# Changing a minibinder against ribosomal protein bS6

The target is small ribosomal subunit protein bS6 from Gammaproteobacteria.

Target sequence: MKHYEIVFLVHPDRKNQLATMIQNYKKIIESDGGQIHRLEDWGKRQLAYLINKVHKANYSLMNIECTKDALNKLTTSFRFNDAIIRYLIIKVNEPITAMSSILNKEQDLKKLPKINKYENKN

Starting binder sequence: SNYSPEEEKALLLSMAALRLMRRAMIEAGEGSRRVRVRVRPLFAPEGQSPDEGPLIYDIVASEESLERIREGLRELGAEVEVEELN

The two are predicted to dock like this:
């Protein structure tokens, strides 16, 4: 089995389908003895530009271990799901299990000292 | 393809930026700095202004991670500015 890091972008109006998508992906991965090591929902985040009439997408990241056959089925599921704007699959050498601190922009700002007098944008 | 070449590039930039910021924070140690990273594409899809605001990330990162962020995003056609935060 191989380890992968996957980023997939879901259309912001289709976020209610995300839980069902994840259950389907989990089934595909686990059917051949694979495992989801980490699953992160980064929420709606801004795209670099307007793409397909949207400025934002729901970003999901997962670190998985699976067979090549499971990965092929997963990729096929991504390709034929019109709620998925884009996906990126990267092979990695080891599982990533640590929780990312960028999961919540508001919590990320709370980790920094207050600098309100240096930021005067709204 | 459903996207123009520039739209594809912008999607890749957005996804790569998020992945690099995640990696930097996972790798951050006690010697890391708190920074604001501004990511500004040097290209624009047709009909869009290159002056639409940059992607902004407030992260904790080592100098090595910041160098990887700069080089990775520059290769994808973006300018990266790093401002230290107190």
């Amino acid at each position: 089995m191989k380890h992968y890091e996957i980023v997939f972008l879901v259309h912001p109006d289709r976020k209610n389908q995300l839980a069902t998508m994840i259950q389907n992906y989990k089934k595909i991965i686990e059917s051949d003895g694979g495992q989801i090591h980490r699953l992160e929902d980064w929420g709606k985040r801004q795209l670099a530009y307007l793409i397909n009439k949207v400025h934002k997408a729901n970003y999901s990241l997962m670190n998985i271990e699976c067979t090549k056959d499971a990965l092929n089925k997963l990729t096929t599921s991504f390709r034929f799901n019109d709620a998925i704007i884009r996906y990126l699959i990267i092979k990695v050498n080891e599982p990533i299990t640590a929780m990312s601190s960028i999961l919540n922009k508001e919590q990320d700002l709370k980790k920094l000292p207050k600098i309100n007098k240096y930021e005067n944008k709204n | 393809s459903n996207y123009s070449p520039e739209e594809e590039k912008a999607l890749l930039l957005s996804m790569a930026a998020l992945r690099l910021m995640r990696r930097a924070m996972i790798e951050a140690g006690e010697g890391s700095r708190r920074v604001r990273v501004r990511v500004r594409p040097l290209f624009a899809p047709e009909g869009q202004s290159p002056d639409e605001g940059p992607l902004i990330y407030d992260i904790v990162a080592s100098e090595e991670s910041l160098e990887r962020i700069r080089e990775g995003l520059r290769e994808l056609g973006a300018e990266v500015e790093v401002e230290e935060l107190n």

Every complex described here is a computed model, and every binding outcome is a prediction rather than a measurement.

## L18I

Is the L18I candidate predicted to bind more strongly or more weakly than the starting design?

Far more weakly, so the starting design remains the incumbent. Leu18, in the binder's first helix, rests against target Trp42, Arg45 and Tyr59, whereas isoleucine yields no reliable complex. Its branch next to the backbone may suit this helical site poorly.

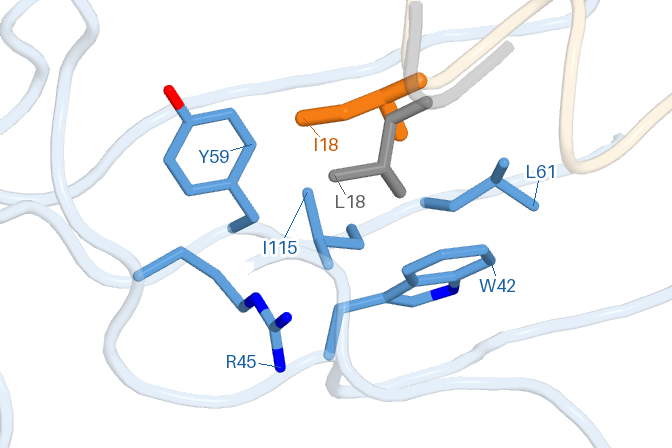
L18I beside target Trp42, Arg45 and Tyr59, with the old side chain gray, the new one orange and target residues blue. Each close-up shows one of several predicted models, with close polar atoms joined by dashes; the text counts only contacts that most of the models share.

## R23H

Is the R23H candidate predicted to bind more tightly than the incumbent?

Yes, far more tightly, and it becomes the incumbent. Arg23 in the binder's first helix forms a salt bridge with target Glu5. Histidine makes a hydrogen bond instead, and the binder shifts. The shorter side chain may allow better seating while keeping a polar link.

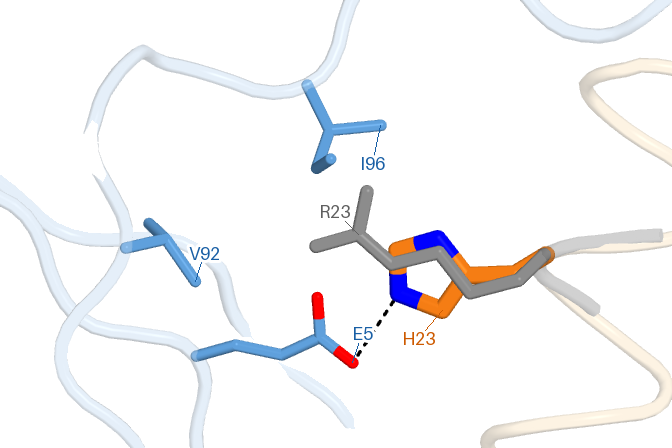
R23H with target Glu5, Val92 and Ile96.

## A16K

Does A16K raise the predicted affinity?

No, it lowers it sharply, and the incumbent stays. Ala16 in the binder's first helix has no consistent target contact, and with lysine the binder cannot be placed reliably. Added bulk or charge may interfere, but the contacts do not explain the loss.

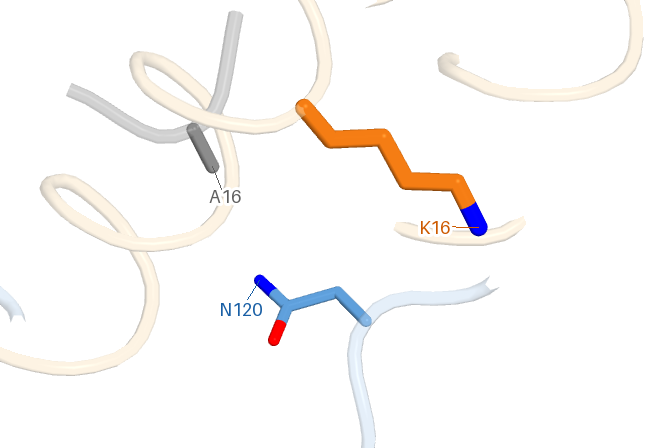
A16K with target Asn120.

## A16K/I56V

Is predicted binding lower or higher after A16K/I56V?

Higher, and both changes are carried forward. In a shifted pose, binder Lys16 lies against target Leu88. Val56, in the binder's second strand, grazes target Glu119 and Asn120, where isoleucine had no consistent contact. Target Tyr49 gains contact with binder Glu52 and loses it with binder Ala10.

Since A16K alone fares badly, I56V evidently makes the lysine acceptable, perhaps by altering the binder's own packing. Its value without the lysine is untested.

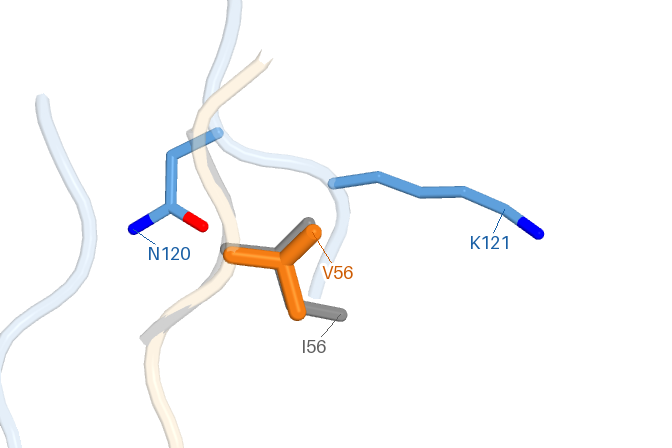
I56V near target Asn120 and Lys121, with the old binder laid onto the new pose.

## M15S

Is the M15S candidate a stronger or weaker predicted binder than the incumbent?

Much weaker, and it is dropped. Met15 reaches from the binder's first helix to target Val7, Leu9, Arg86, Tyr87 and Leu88. Serine gives no dependable pose, probably because a small polar group cannot cover this largely hydrophobic patch of sheet.

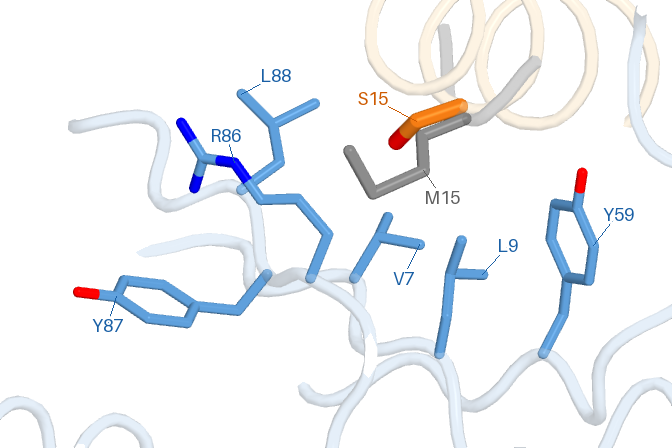
M15S laid onto the earlier pose, among target Val7, Leu9, Arg86, Tyr87 and Leu88.

## L18A

Is the L18A candidate expected to hold the target more tightly than the incumbent?

Yes, and it takes over as incumbent. Binder Ala18 still touches target Trp42 and Tyr59, though no longer Arg45, so leucine's bulk appears unnecessary. Alanine is compact and favors helices, which may explain why it suits a site where branched isoleucine does not.

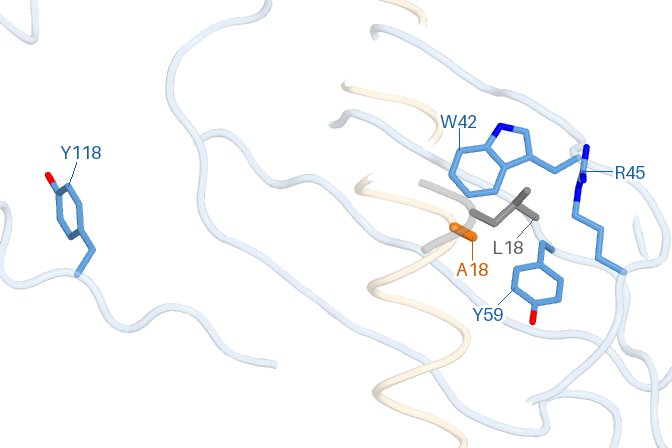
L18A with target Trp42, Arg45 and Tyr59.

## L11E

Does L11E bring a gain in computed affinity?

No, it brings a large loss and is discarded. Leu11 in the binder's first helix nestles against target Ile51, Ile85 and Arg86. Glutamate could in principle pair with the arginine, yet no credible complex emerges. Burying a charge beside two isoleucines probably costs too much.

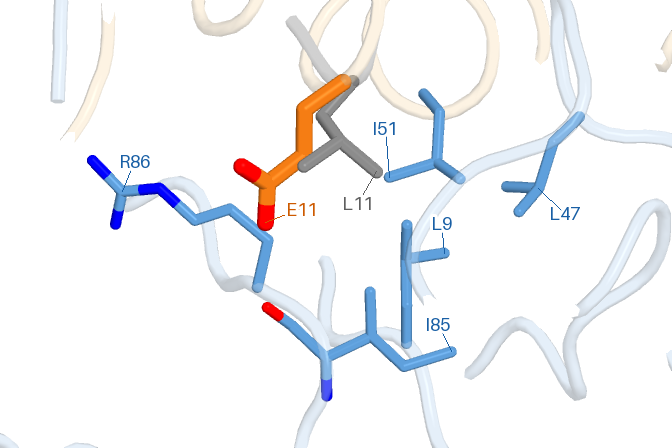
L11E laid onto the earlier pose, near target Ile51, Ile85 and Arg86.

## A10V

Is modelled binding lower or higher after A10V?

Lower, so alanine stays. Ala10 in the binder's first helix touches target Ala48, and valine reaches target Tyr49 and Ile51 as well. However, the binder moves and its Glu52 leaves target Tyr49. The extra bulk seems to disturb the fit more than the new contacts repay.

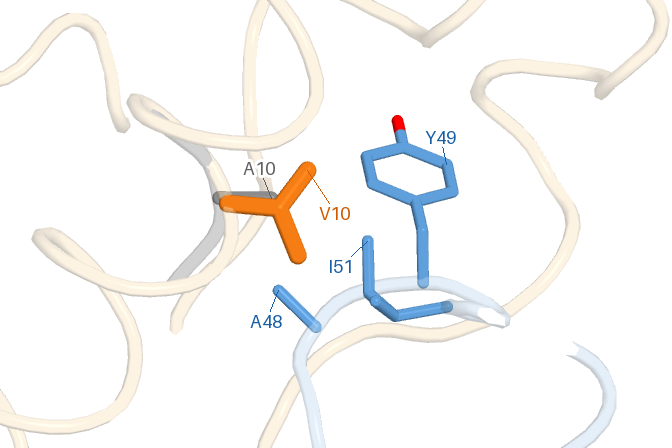
A10V with target Ala48, Tyr49 and Ile51, the old binder laid onto the new pose.

## E8D

Is the E8D candidate predicted to be a stronger or weaker binder than the incumbent?

Neither: it is about on par, and the incumbent keeps Glu8. Both acids form a salt bridge from the binder's first helix to target Arg86, suggesting that charge matters more than length. A new contact between binder Leu11 and target Leu47 brings no evident benefit.

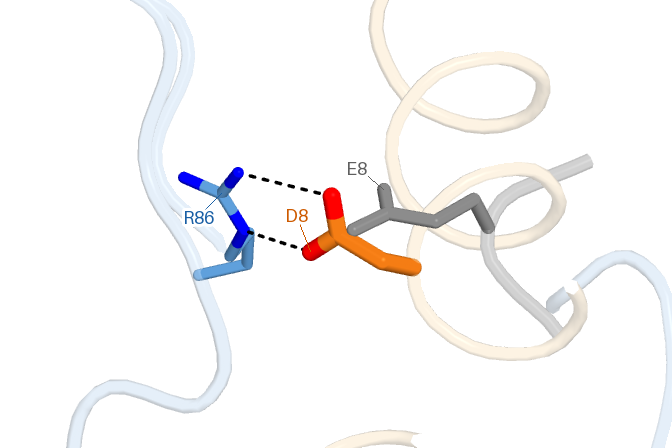
E8D with target Arg86.

## L11F

Does the L11F candidate bind more tightly than the incumbent in the prediction?

No, predicted binding is far weaker, and leucine is retained. Binder Phe11 keeps leucine's partners and adds target Leu47. Elsewhere, despite some new contacts, binder Tyr3 loses its hydrogen bond to the backbone of target Ile85, and binder Glu52 parts from target Tyr49. The ring may be too large to fit without disturbing its surroundings.

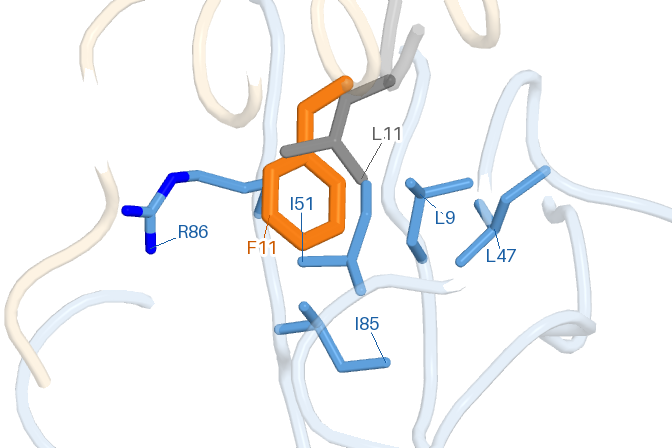
L11F with target Leu47, Ile51, Ile85 and Arg86.

## E7W/E27Q

Does E7W/E27Q improve predicted affinity?

No, it reduces it greatly, and neither change is kept. In the binder's first helix, Glu7 only brushes target Ile51, as Glu27 does target Lys105. The candidate has no trustworthy pose. Such faint contacts do not explain the loss, and the blame cannot be assigned to either change.

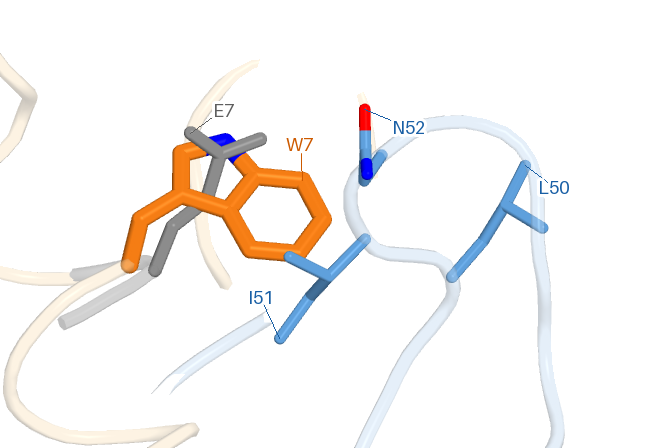
E7W laid onto the earlier pose, near target Leu50, Ile51 and Asn52.

## S14A

Is computed binding lower or higher after S14A?

Much lower, so serine stays. Ser14 in the binder's first helix touches target Leu47 and hydrogen-bonds to the backbone of target Ala48. Alanine meets target Tyr59 instead, in a shifted pose where binder Glu7 replaces Glu8 as the salt-bridge partner of target Arg86. The hydroxyl likely holds the helix in register with the target loop.

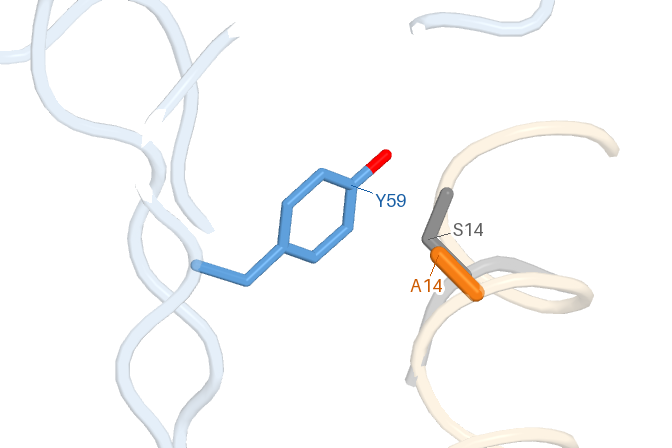
S14A with target Tyr59, the old binder laid onto the new pose.

## M15E

Is the M15E candidate expected to be a stronger or weaker binder than the incumbent?

Far weaker, and it is set aside. Binder Met15 covers the patch around target Val7, Leu9 and Leu88, but glutamate leaves no convincing bound arrangement. It is closer to methionine in length than serine is, which suggests that nonpolar character matters as well as reach.

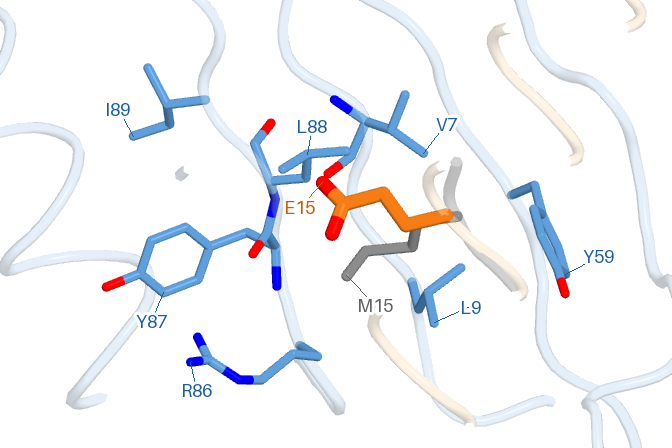
M15E laid onto the earlier pose, among target Val7, Leu9, Arg86 and Leu88.

## Y3A/E27R

Is the Y3A/E27R candidate predicted to bind more tightly than the incumbent?

No, predicted binding is essentially unchanged, and the incumbent stands. Tyr3, in a binder loop, contacts target Ile51 and hydrogen-bonds to the backbone of target Ile85, while alanine merely skims target Arg86. Binder Arg27 loses glutamate's faint contact with target Lys105. The tyrosine's contacts look dispensable, although the two changes could offset each other.

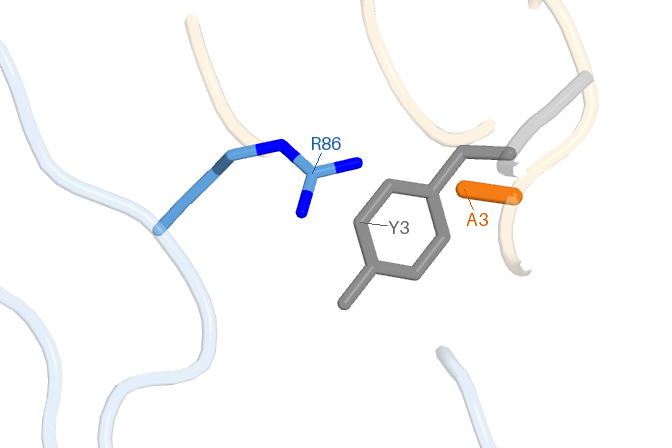
Y3A with target Arg86, the old binder laid onto the new pose.

## L55S

Is L55S predicted to increase affinity?

No, it causes a steep predicted drop and is rejected. Leu55 in the binder's second strand lies against target Gln46, Leu47 and Ala48. With serine, no reliable complex is found, plausibly because this stretch of the target loses its nonpolar support.

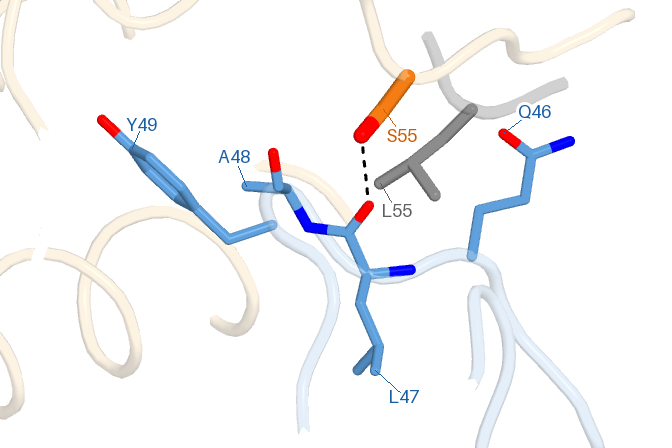
L55S with target Gln46, Leu47, Ala48 and Tyr49.

## M15F

Is predicted binding lower or higher after M15F?

Far lower, so methionine remains. Binder Phe15 keeps target Val7 but trades its other partners for target Trp42 and Leu61. The binder moves, and its Glu8 loses the salt bridge to target Arg86. Together with serine and glutamate, this suggests that the site needs a side chain that is flexible as well as hydrophobic.

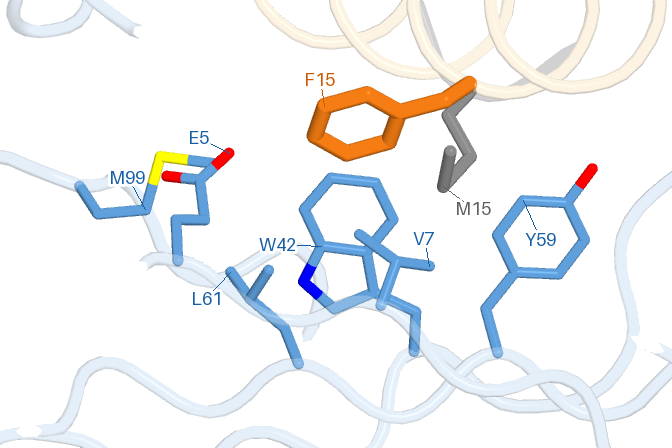
M15F with target Val7, Trp42 and Leu61, the old binder laid onto the new pose.

## E8W

Is the E8W candidate a stronger or weaker modelled binder than the incumbent?

Much weaker, and it is not adopted. Binder Trp8 leans on target Arg86 but cannot replace the salt bridge. The pose changes, and binder Glu52 loses target Tyr49, among other rearrangements. Since aspartate is tolerated, the missing charge is a likely cause, though bulk may contribute.

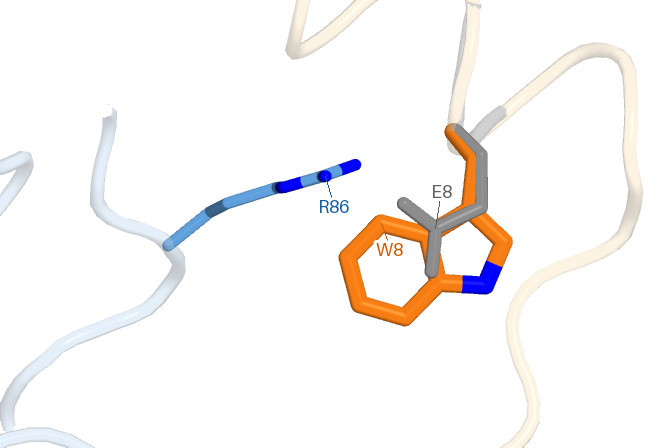
E8W with target Arg86, the old binder laid onto the new pose.

## What bS6 wants from a binder

The best design carries A16K/L18A/R23H/I56V and is predicted to bind far better than the start, with a confidently modelled interface.

Final sequence: SNYSPEEEKALLLSMKAARLMRHAMIEAGEGSRRVRVRVRPLFAPEGQSPDEGPLVYDIVASEESLERIREGLRELGAEVEVEELN

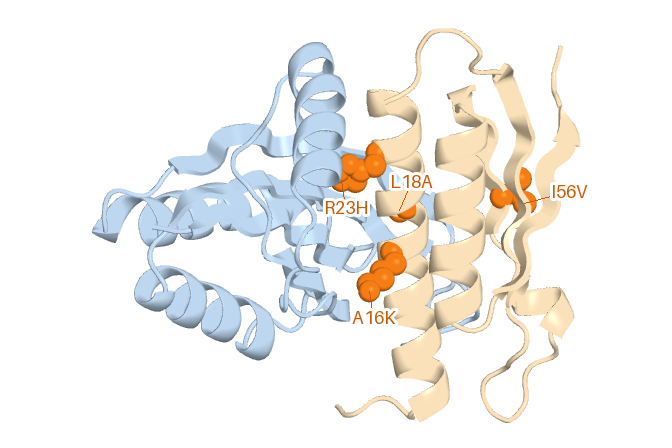
The final complex, with the target pale blue, the binder pale orange and the side chains changed from the start as orange spheres.

The predictions favor a binder helix that sets flexible, nonpolar Met15 on the target's sheet and aliphatic Leu11 against target Ile51 and Ile85. Along that helix they favor an acid at position 8 for target Arg86, Ser14 for the backbone of target Ala48, alanines at 10 and 18, and His23 facing target Glu5. Binder Lys16 is favored only alongside Val56.

Outside the helix, binder Leu55 supplies hydrophobic support to target Gln46 through Ala48. The models also show a binder loop gathered around target Tyr49, and binder Arg19 and Arg22 paired with target Glu5 and Glu40, though no candidate changes these residues.

The predictions disfavor polar or aromatic replacements at binder positions 11 and 15, side chains branched next to the backbone at 10 and 18, and removal of the charge at 8, the hydroxyl at 14 or the hydrophobic side chain at 55.